The target was GG16720, from Arthropoda.

Target sequence: MFDQQVILVKWNEPYQKLASCDSSGIIFVWIKYEGRWSIELINDRNTPVTHFSWSHDGRMALICYQDGFVLVGSVAGQRYWSSMLNLESTITCGIWTPDDQQVYFGTTQGQVIVMDVHGAMVSQVQLSNDVPITSMAWSCEKFKMEEGEEAEPGVTNAGE

Starting binder sequence: MSYDQGVWDADEIEVSEEPEKSEYGDLYVVKGKNKDGSVKTNYVLEVDDDLLNYEYEFLEGAKLLYSDDDQKAYKLKNGNFVLIRKKQ

The predicted pose of the binder on its target:
């Protein structure tokens, strides 16, 4: 039983971990241990989370906060880098590139921001005139076909 | 298995490799150290089944974050976390 409403749940297939985030921005990471789900990590910055995703190889987590703070940490809970993005807008979504070498952020003012895996800015592009970007996805993730598993429509874990 | 509590909020992390014995059970200590020198210390307490729901004095003023039949997670008044969990 959770104290606050859970707003997202993200599965990490390579490491068999589950992340949950509640409405207050508390993140739990769960592992299945001896048939039961155990809390492995509790993270709380006291700020609502606007995006969470695992890298495709499962080694990294991307976390974006309502105040523009972003961080990338290891699947084991070590922080790699963080940055306060001074954008005068809110980050609404994020996505890892298929090779896990970059992250893309979408904003309420229609910008896409690209940073490398070390937190360095790669580019910033205005895609629309103040129309919010609400989700992003790589087309290959939506059309990926796996042997024995992908006979149905190409729905993936990348719900962003 | 690593016990990482609040670690993404910290620049350096130290987890005790072996538990300390406490009056209630096995205690693991997770320390997170920030660049400004501040330290956040979180705890995992592994207890026998009958002590999961015990009314610990150190939980006075704490906020329950999650509870099930096997574990309870709390945020203490000082902002540190305590995970109380049944021994496996």
């Amino acid at each position: 039983m959770f104290d606050q409403q859970v707003i997202l749940v993200k599965w990490n297939e390579p490491y068999q971990k589950l992340a949950s985030c509640d409405s207050s921005g508390i993140i739990f990471v769960w592992i299945k241990y001896e048939g039961r789900w155990s809390i492995e990590l509790i993270n709380d910055r006291n700020t609502p989370v606007t995006h969470f995703s695992w890298s495709h190889d499962g080694r990294m987590a991307l976390i974006c906060y309502q105040d523009g703070f972003v961080l990338v940490g290891s699947v084991a809970g070590q922080r790699y880098w963080s940055s306060m993005l001074n954008l005068e807008s809110t980050i609404t979504c994020g996505i890892w590139t298929p090779d896990d070498q970059q992250v893309y952020f979408g904003t309420t003012q229609g910008q896409v921001i690209v940073m490398d895996v070390h937190g360095a800015m790669v580019s910033q592009v205005q895609l629309s005139n103040d129309v919010p970007i609400t989700s992003m996805a790589w087309s290959c993730e939506k059309f990926k076909m796996e042997e024995g598993e992908e006979a149905e429509p190409g729905v993936t874990n990348a719900g962003e | 298995m690593s016990y990482d509590q609040g670690v993404w909020d910290a620049d350096e992390i130290e987890v005790s490799e072996e538990p300390e014995k406490s009056e209630y059970g096995d205690l693991y200590v997770v320390k997170g150290k920030n660049k400004d020198g501040s330290v956040k210390t979180n705890y995992v307490l592994e207890v026998d089944d009958d002590l999961l729901n015990y009314e610990y004095e150190f939980l006075e003023g704490a906020k329950l974050l999650y509870s099930d039949d096997d574990q309870k997670a709390y945020k203490l008044k000082n902002g540190n976390f305590v995970l109380i969990r049944k021994k496996q």

Nothing was measured experimentally; all structures and outcomes here came from computational prediction.

## Trial 1

K63R/K75R was predicted to leave the complex essentially unchanged. In the binder's sheet, R63 kept the salt bridge to target D3, while R75 kept the salt bridge to target D44 and hydrogen bond to N46. Lysine and arginine seemed interchangeable beside these acids. The starting design remained the current lead.

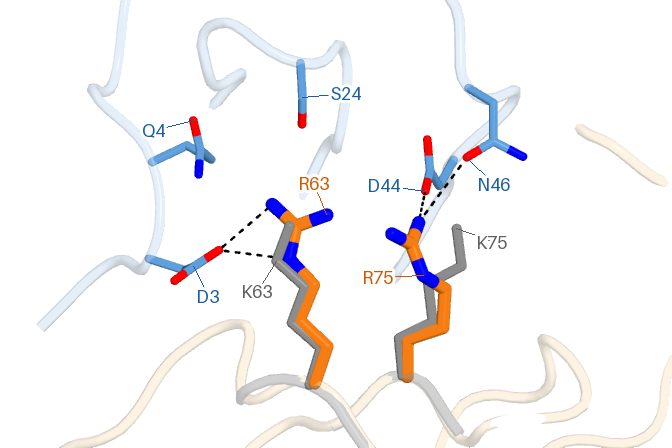
K63R/K75R near target D3, D44 and N46, with old side chains gray, new ones orange and target residues blue. The close-ups each come from a single predicted structure, whose polar contacts are dashed; the description keeps to bonds found in a majority of the models.

## Trial 2

The M1T/A73K variant was expected to be far less able to bind, and was dropped. Binder M1 had rested on target I31, and A73 on target F28. The variant could not be placed reliably, but a long, charged lysine plausibly suited that aromatic surface poorly.

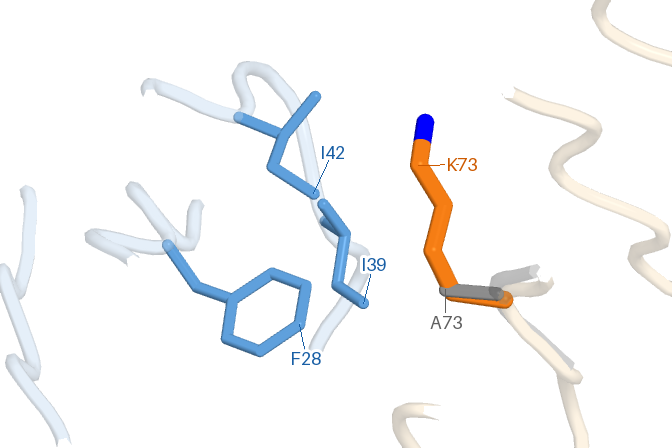
A73K with target F28, I39 and I42.

## Trial 3

V7F/L65I made the binder bind better in the model, and became the current lead. Loop residue F7 took over the backbone hydrogen bond to target G77 from binder W8, which gained packing against target Q78. Like the leucine, I65 bonded to the backbone of target D3 and lay against I26 and F28. Branched isoleucine generally suits a strand, but neither edit was tested alone.

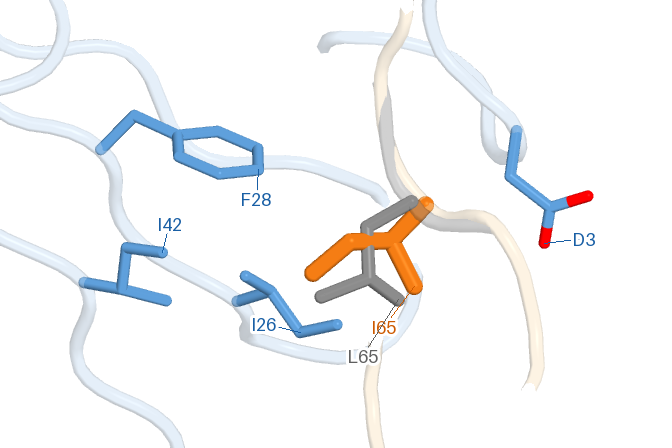
L65I with target D3, I26, F28 and I42.

## Trial 4

I13Q/L64F/S67L/K75E was predicted to destabilize the complex severely, and was discarded. Previously, binder I13 had packed against target Q78, L64 had grazed D3, S67 had paired with the backbone of M1, and K75 had bridged to D44. With no dependable pose for the variant, the cause stayed unclear.

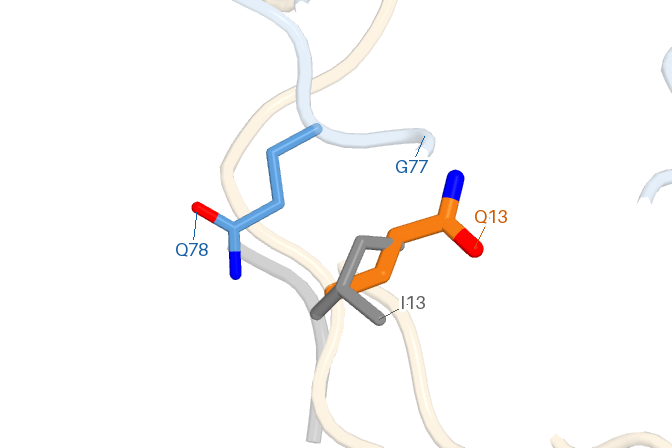
I13Q, overlaid on the earlier pose, with target G77 and Q78.

## Trial 5

The D4S/Q5Y/K75E variant was expected to bind about as well as the current lead, which stayed. Binder S4 gained hydrogen bonds to target E40 and A76, while Y5 lost the glutamine's bond to target I39 and most contact with E40. E75 put like charges together at target D44. Either the lost salt bridge was dispensable or the loop's new bonds compensated.

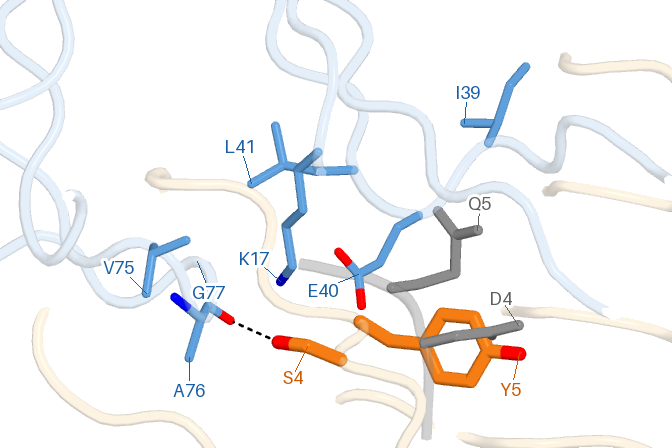
D4S/Q5Y with target I39, E40 and A76.

## Trial 6

D9E/N42V/Y66D/L83N made modelled binding much worse, and was dropped; no credible pose emerged. Binder Y66 had covered target M1, F2, F28, W30 and I39, and L83 had also contacted I39. Putting small polar residues against this hydrophobic patch was a likely cause, though the loop and strand edits at 9 and 42 could have contributed.

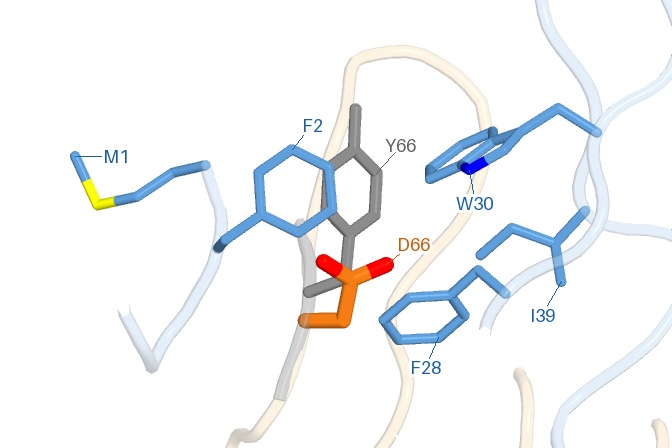
Y66D, overlaid on the earlier pose, with target M1, F2, F28, W30 and I39.

## Trial 7

I13Y/A73F/Q88K was predicted to destabilize the complex greatly, and was not kept. Binder Y13 added contact with target G77, and F73 pressed against target F28 and I42, but K88 lost the glutamine's hydrogen bond to target R36. Binder W8 also lost contact with target I27 and Q78, and Y66 with I39. The added bulk may have displaced these larger anchors.

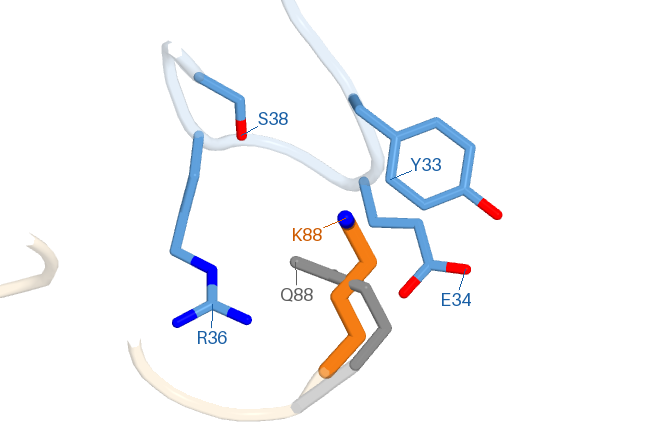
Q88K with target Y33, E34 and R36.

## Trial 8

The S67V/Q71I/K75S variant was expected to be much less able to bind, and was set aside. Binder V67 kept the backbone bond to target M1. However, I71 lost the glutamine's hydrogen bonds to target W37 and I39 without packing firmly, and S75 no longer reached target D44 or N46. Binder R85 also released target I39. These uncompensated losses probably added up.

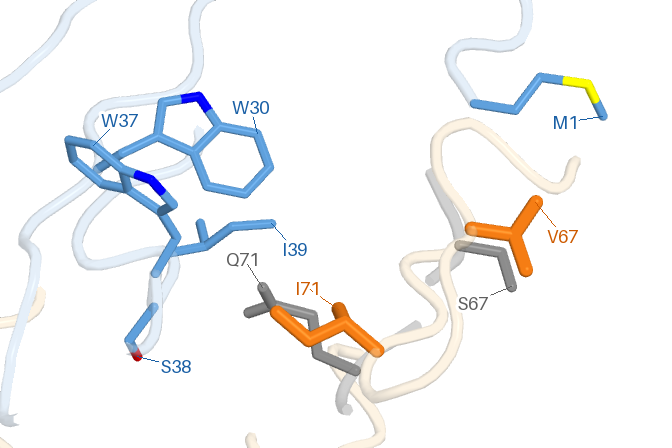
S67V/Q71I with target M1, W37 and I39.

## Trial 9

D68S/Q71L/L83R improved predicted binding, and became the current lead. Binder S68 gave up only a marginal contact with target W37. L71 lost the glutamine's hydrogen bonds but still packed against target I39. R83 lay along target I39 and I42 and bonded to the I39 backbone, replacing binder R85 there; arginine's long stem and polar tip can serve both roles. Binder G6 and N42 also gained bonds to the backbones of target A76 and I42, respectively, so credit could not be assigned.

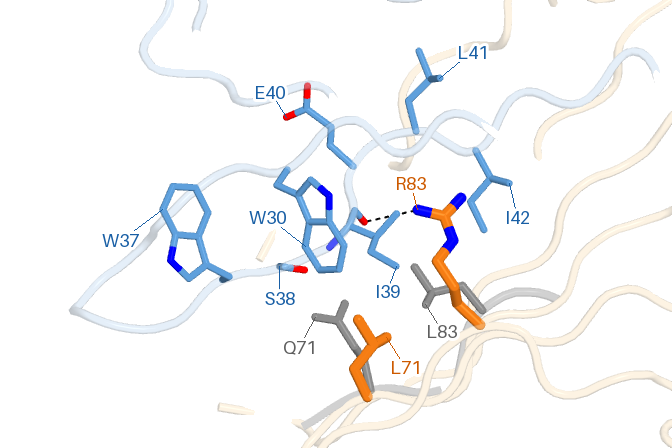
Q71L/L83R with target W37, I39 and I42.

## Trial 10

Q5Y/S67E/L71Q was predicted to destabilize the complex sharply, and was discarded. Binder E67 kept the backbone bond to target M1, and Q71 regained a bond to target W37. Y5, however, lost the glutamine's packing on target E40 and A76, binder G6 lost its bond to A76, and D9 withdrew from target D44 and R45. A disturbed loop seemed the likeliest cause, although Y5 had been tolerated alongside S4 in trial 5.

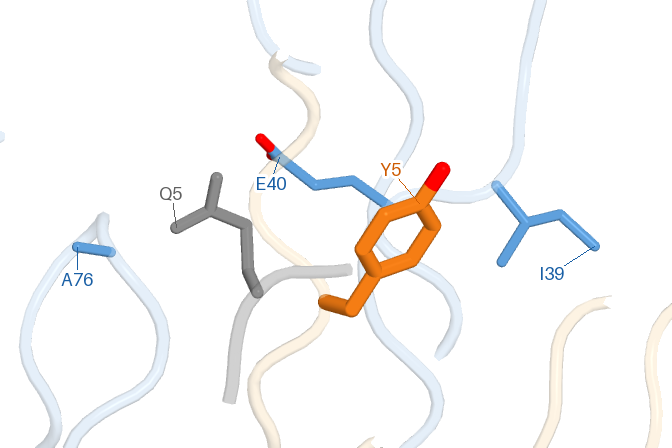
Q5Y with target I39, E40 and A76.

## Trial 11

The I13V/L71Q variant was expected to be about equally able to bind, so the current lead stayed. Binder V13 traded packing on target Q78 for a backbone hydrogen bond to it. Q71 packed against target I39 as leucine had, suggesting that this reversal alone did not explain trial 10.

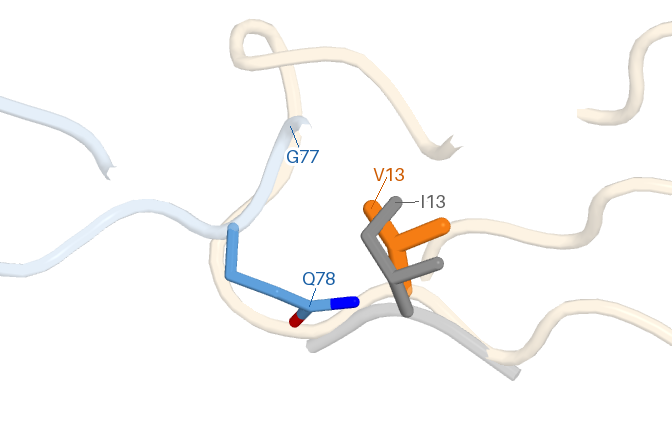
I13V with target G77 and Q78.

## Trial 12

D4Y/D9E/R83M made the binder bind worse in the model, and was dropped. Binder Y4 only brushed target I39 and E40. E9 gained hydrogen bonds to target N43 and Y65 but lost the aspartate's salt bridge to R79. M83 preserved packing on target I39 and I42 but, lacking a donor, lost the bond to I39. The new bonds from binder G6 and N42 in trial 9 also disappeared, and these losses may have outweighed the gains.

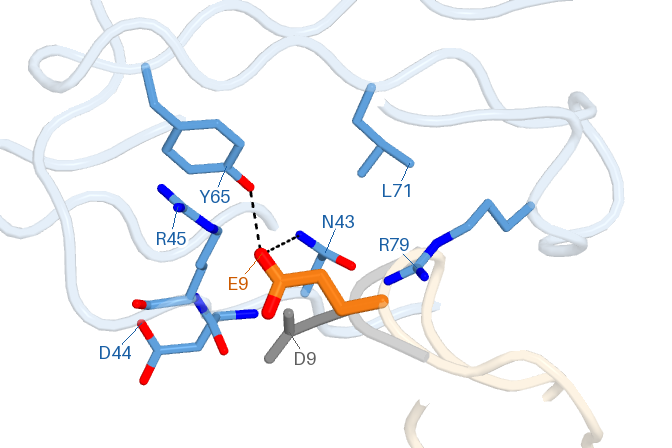
D9E with target N43, R45, Y65 and R79.

## Trial 13

D4S/S16V/S67E/F81L was predicted to stabilize the complex, and became the current lead. Binder loop positions 4 and 16 made no lasting contact before or after, and E67 retained the backbone bond to target M1. L81 kept the phenylalanine's packing on target I42 but left D44, which binder K75 now packed against. The smaller residue may have made room for the lysine, though the contacts explained the gain only weakly.

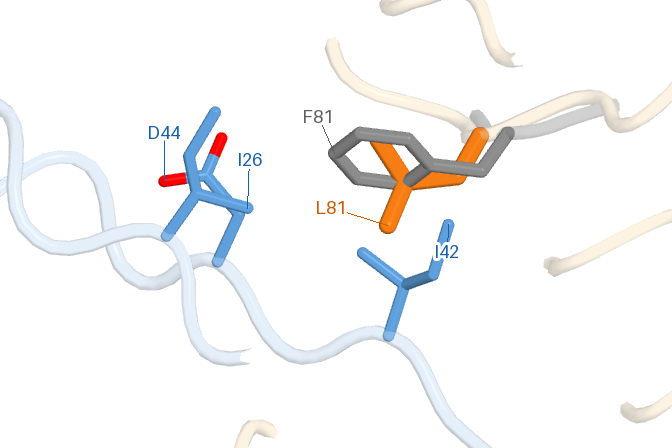
F81L with target I26, I42 and D44.

## Trial 14

The L64I/L71F/L81K/Q88M variant was expected to be less able to bind, and was not kept. Binder positions 64 and 88 stayed peripheral, F71 added packing on target W30, and K81 formed a salt bridge with target D44. Meanwhile, binder K40 lost its hydrogen bond to D44 and K75 its packing there, suggesting that the lysines competed.

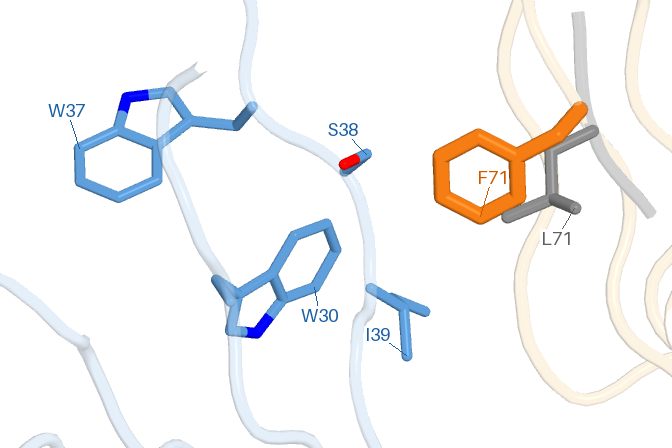
L71F with target W30 and I39.

## Trial 15

W8M/D9W/I13D/R83L made modelled binding far worse, and was discarded; the variant had no reliable placement. Binder W8 had filled a largely hydrophobic pocket lined by target V29, L41, F52, W54, A61, I63 and L71. Methionine probably could not replace that broad ring, but the other edits also changed residues contacting target N43, Q78 and I39.

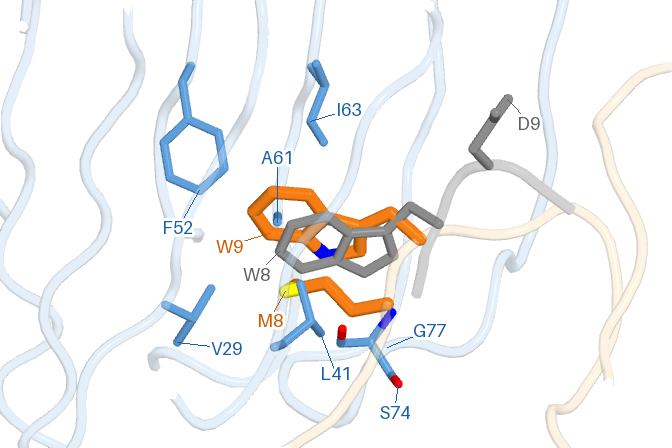
W8M/D9W, overlaid on the earlier pose, with target V29, L41, F52 and I63.

## Trial 16

A10E/K40A was predicted to destabilize the complex severely, and was dropped. Binder A10, in the loop after W8, had grazed target R79, while K40, on a strand, had bonded to the backbone of target D44. No trustworthy pose resulted, and these modest contacts did not explain so large a loss.

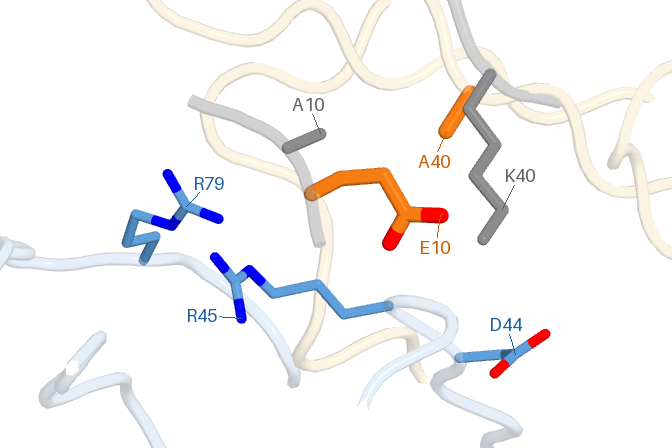
A10E/K40A, overlaid on the earlier pose, with target D44, R45 and R79.

## Trial 17

The Q5Y/F7L/E67D variant was expected to be far less able to bind, and was set aside. Binder L7 kept the backbone bond to target G77, but Y5 again packed poorly and G6 lost its bond to target A76. Binder D67 and I65 lost their backbone bonds to target M1 and D3. Aspartate, a poor strand former, may have loosened that pairing.

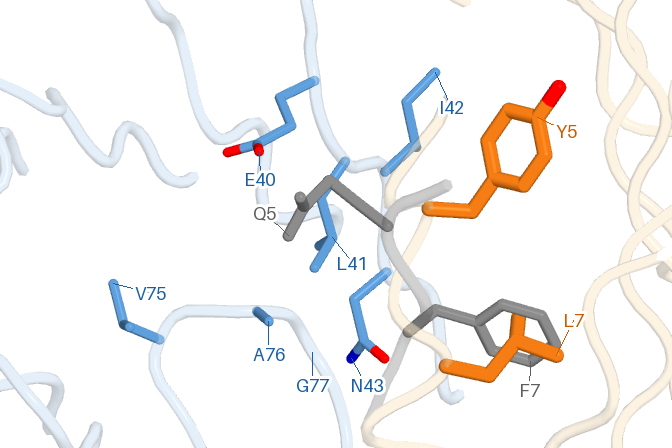
Q5Y/F7L with target E40, A76 and G77.

## The final design

The best design came from trial 13 and carried D4S/S16V/S67E/F81L on top of V7F/L65I and D68S/Q71L/L83R. It was predicted to bind far better than the start, with a confidently modelled interface.

Final sequence: MSYSQGFWDADEIEVVEEPEKSEYGDLYVVKGKNKDGSVKTNYVLEVDDDLLNYEYEFLEGAKLIYESDDLKAYKLKNGNLVRIRKKQ

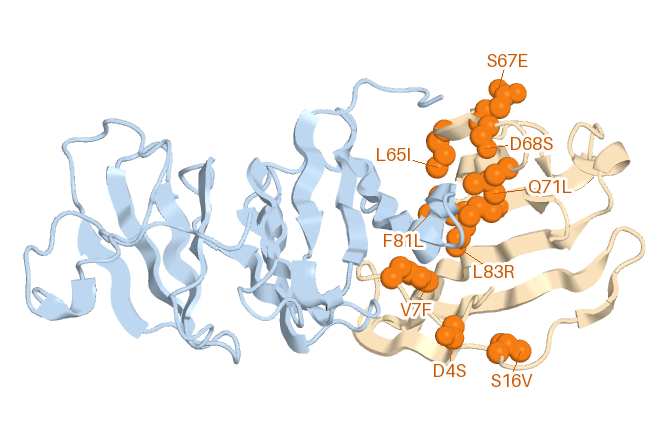
The final complex, with the target pale blue, the binder pale orange and side chains changed from the start as orange spheres.

## What the target wants

The predictions favored two aromatic anchors, though neither was edited alone: binder W8 in the pocket around target L41, F52 and W54, and binder Y66 across target F2, F28 and W30. Backbone bonds supported both, from binder G6 and F7 to target A76 and G77, and from binder I65 and E67 to target D3 and M1.

Around these, the favored binder had aliphatic residues at 65 and 81, leucine or glutamine at 71, and arginine at 83 to pack on target I39 and bond to its backbone. Binder K63, D11, D70 and K75 complemented target D3, R79, R36 and D44, respectively, although the charge at 75 appeared negotiable.

Changes to avoid, all inferred from combined edits, were shrinking either anchor, enlarging binder A73, placing aspartate at 67, crowding target D44 with another lysine, and altering binder A10 and K40 together. Tyrosine at binder position 5 was also risky once G6 was bonded to the target. Extra contacts tended not to help when they came at the expense of established packing or backbone bonds.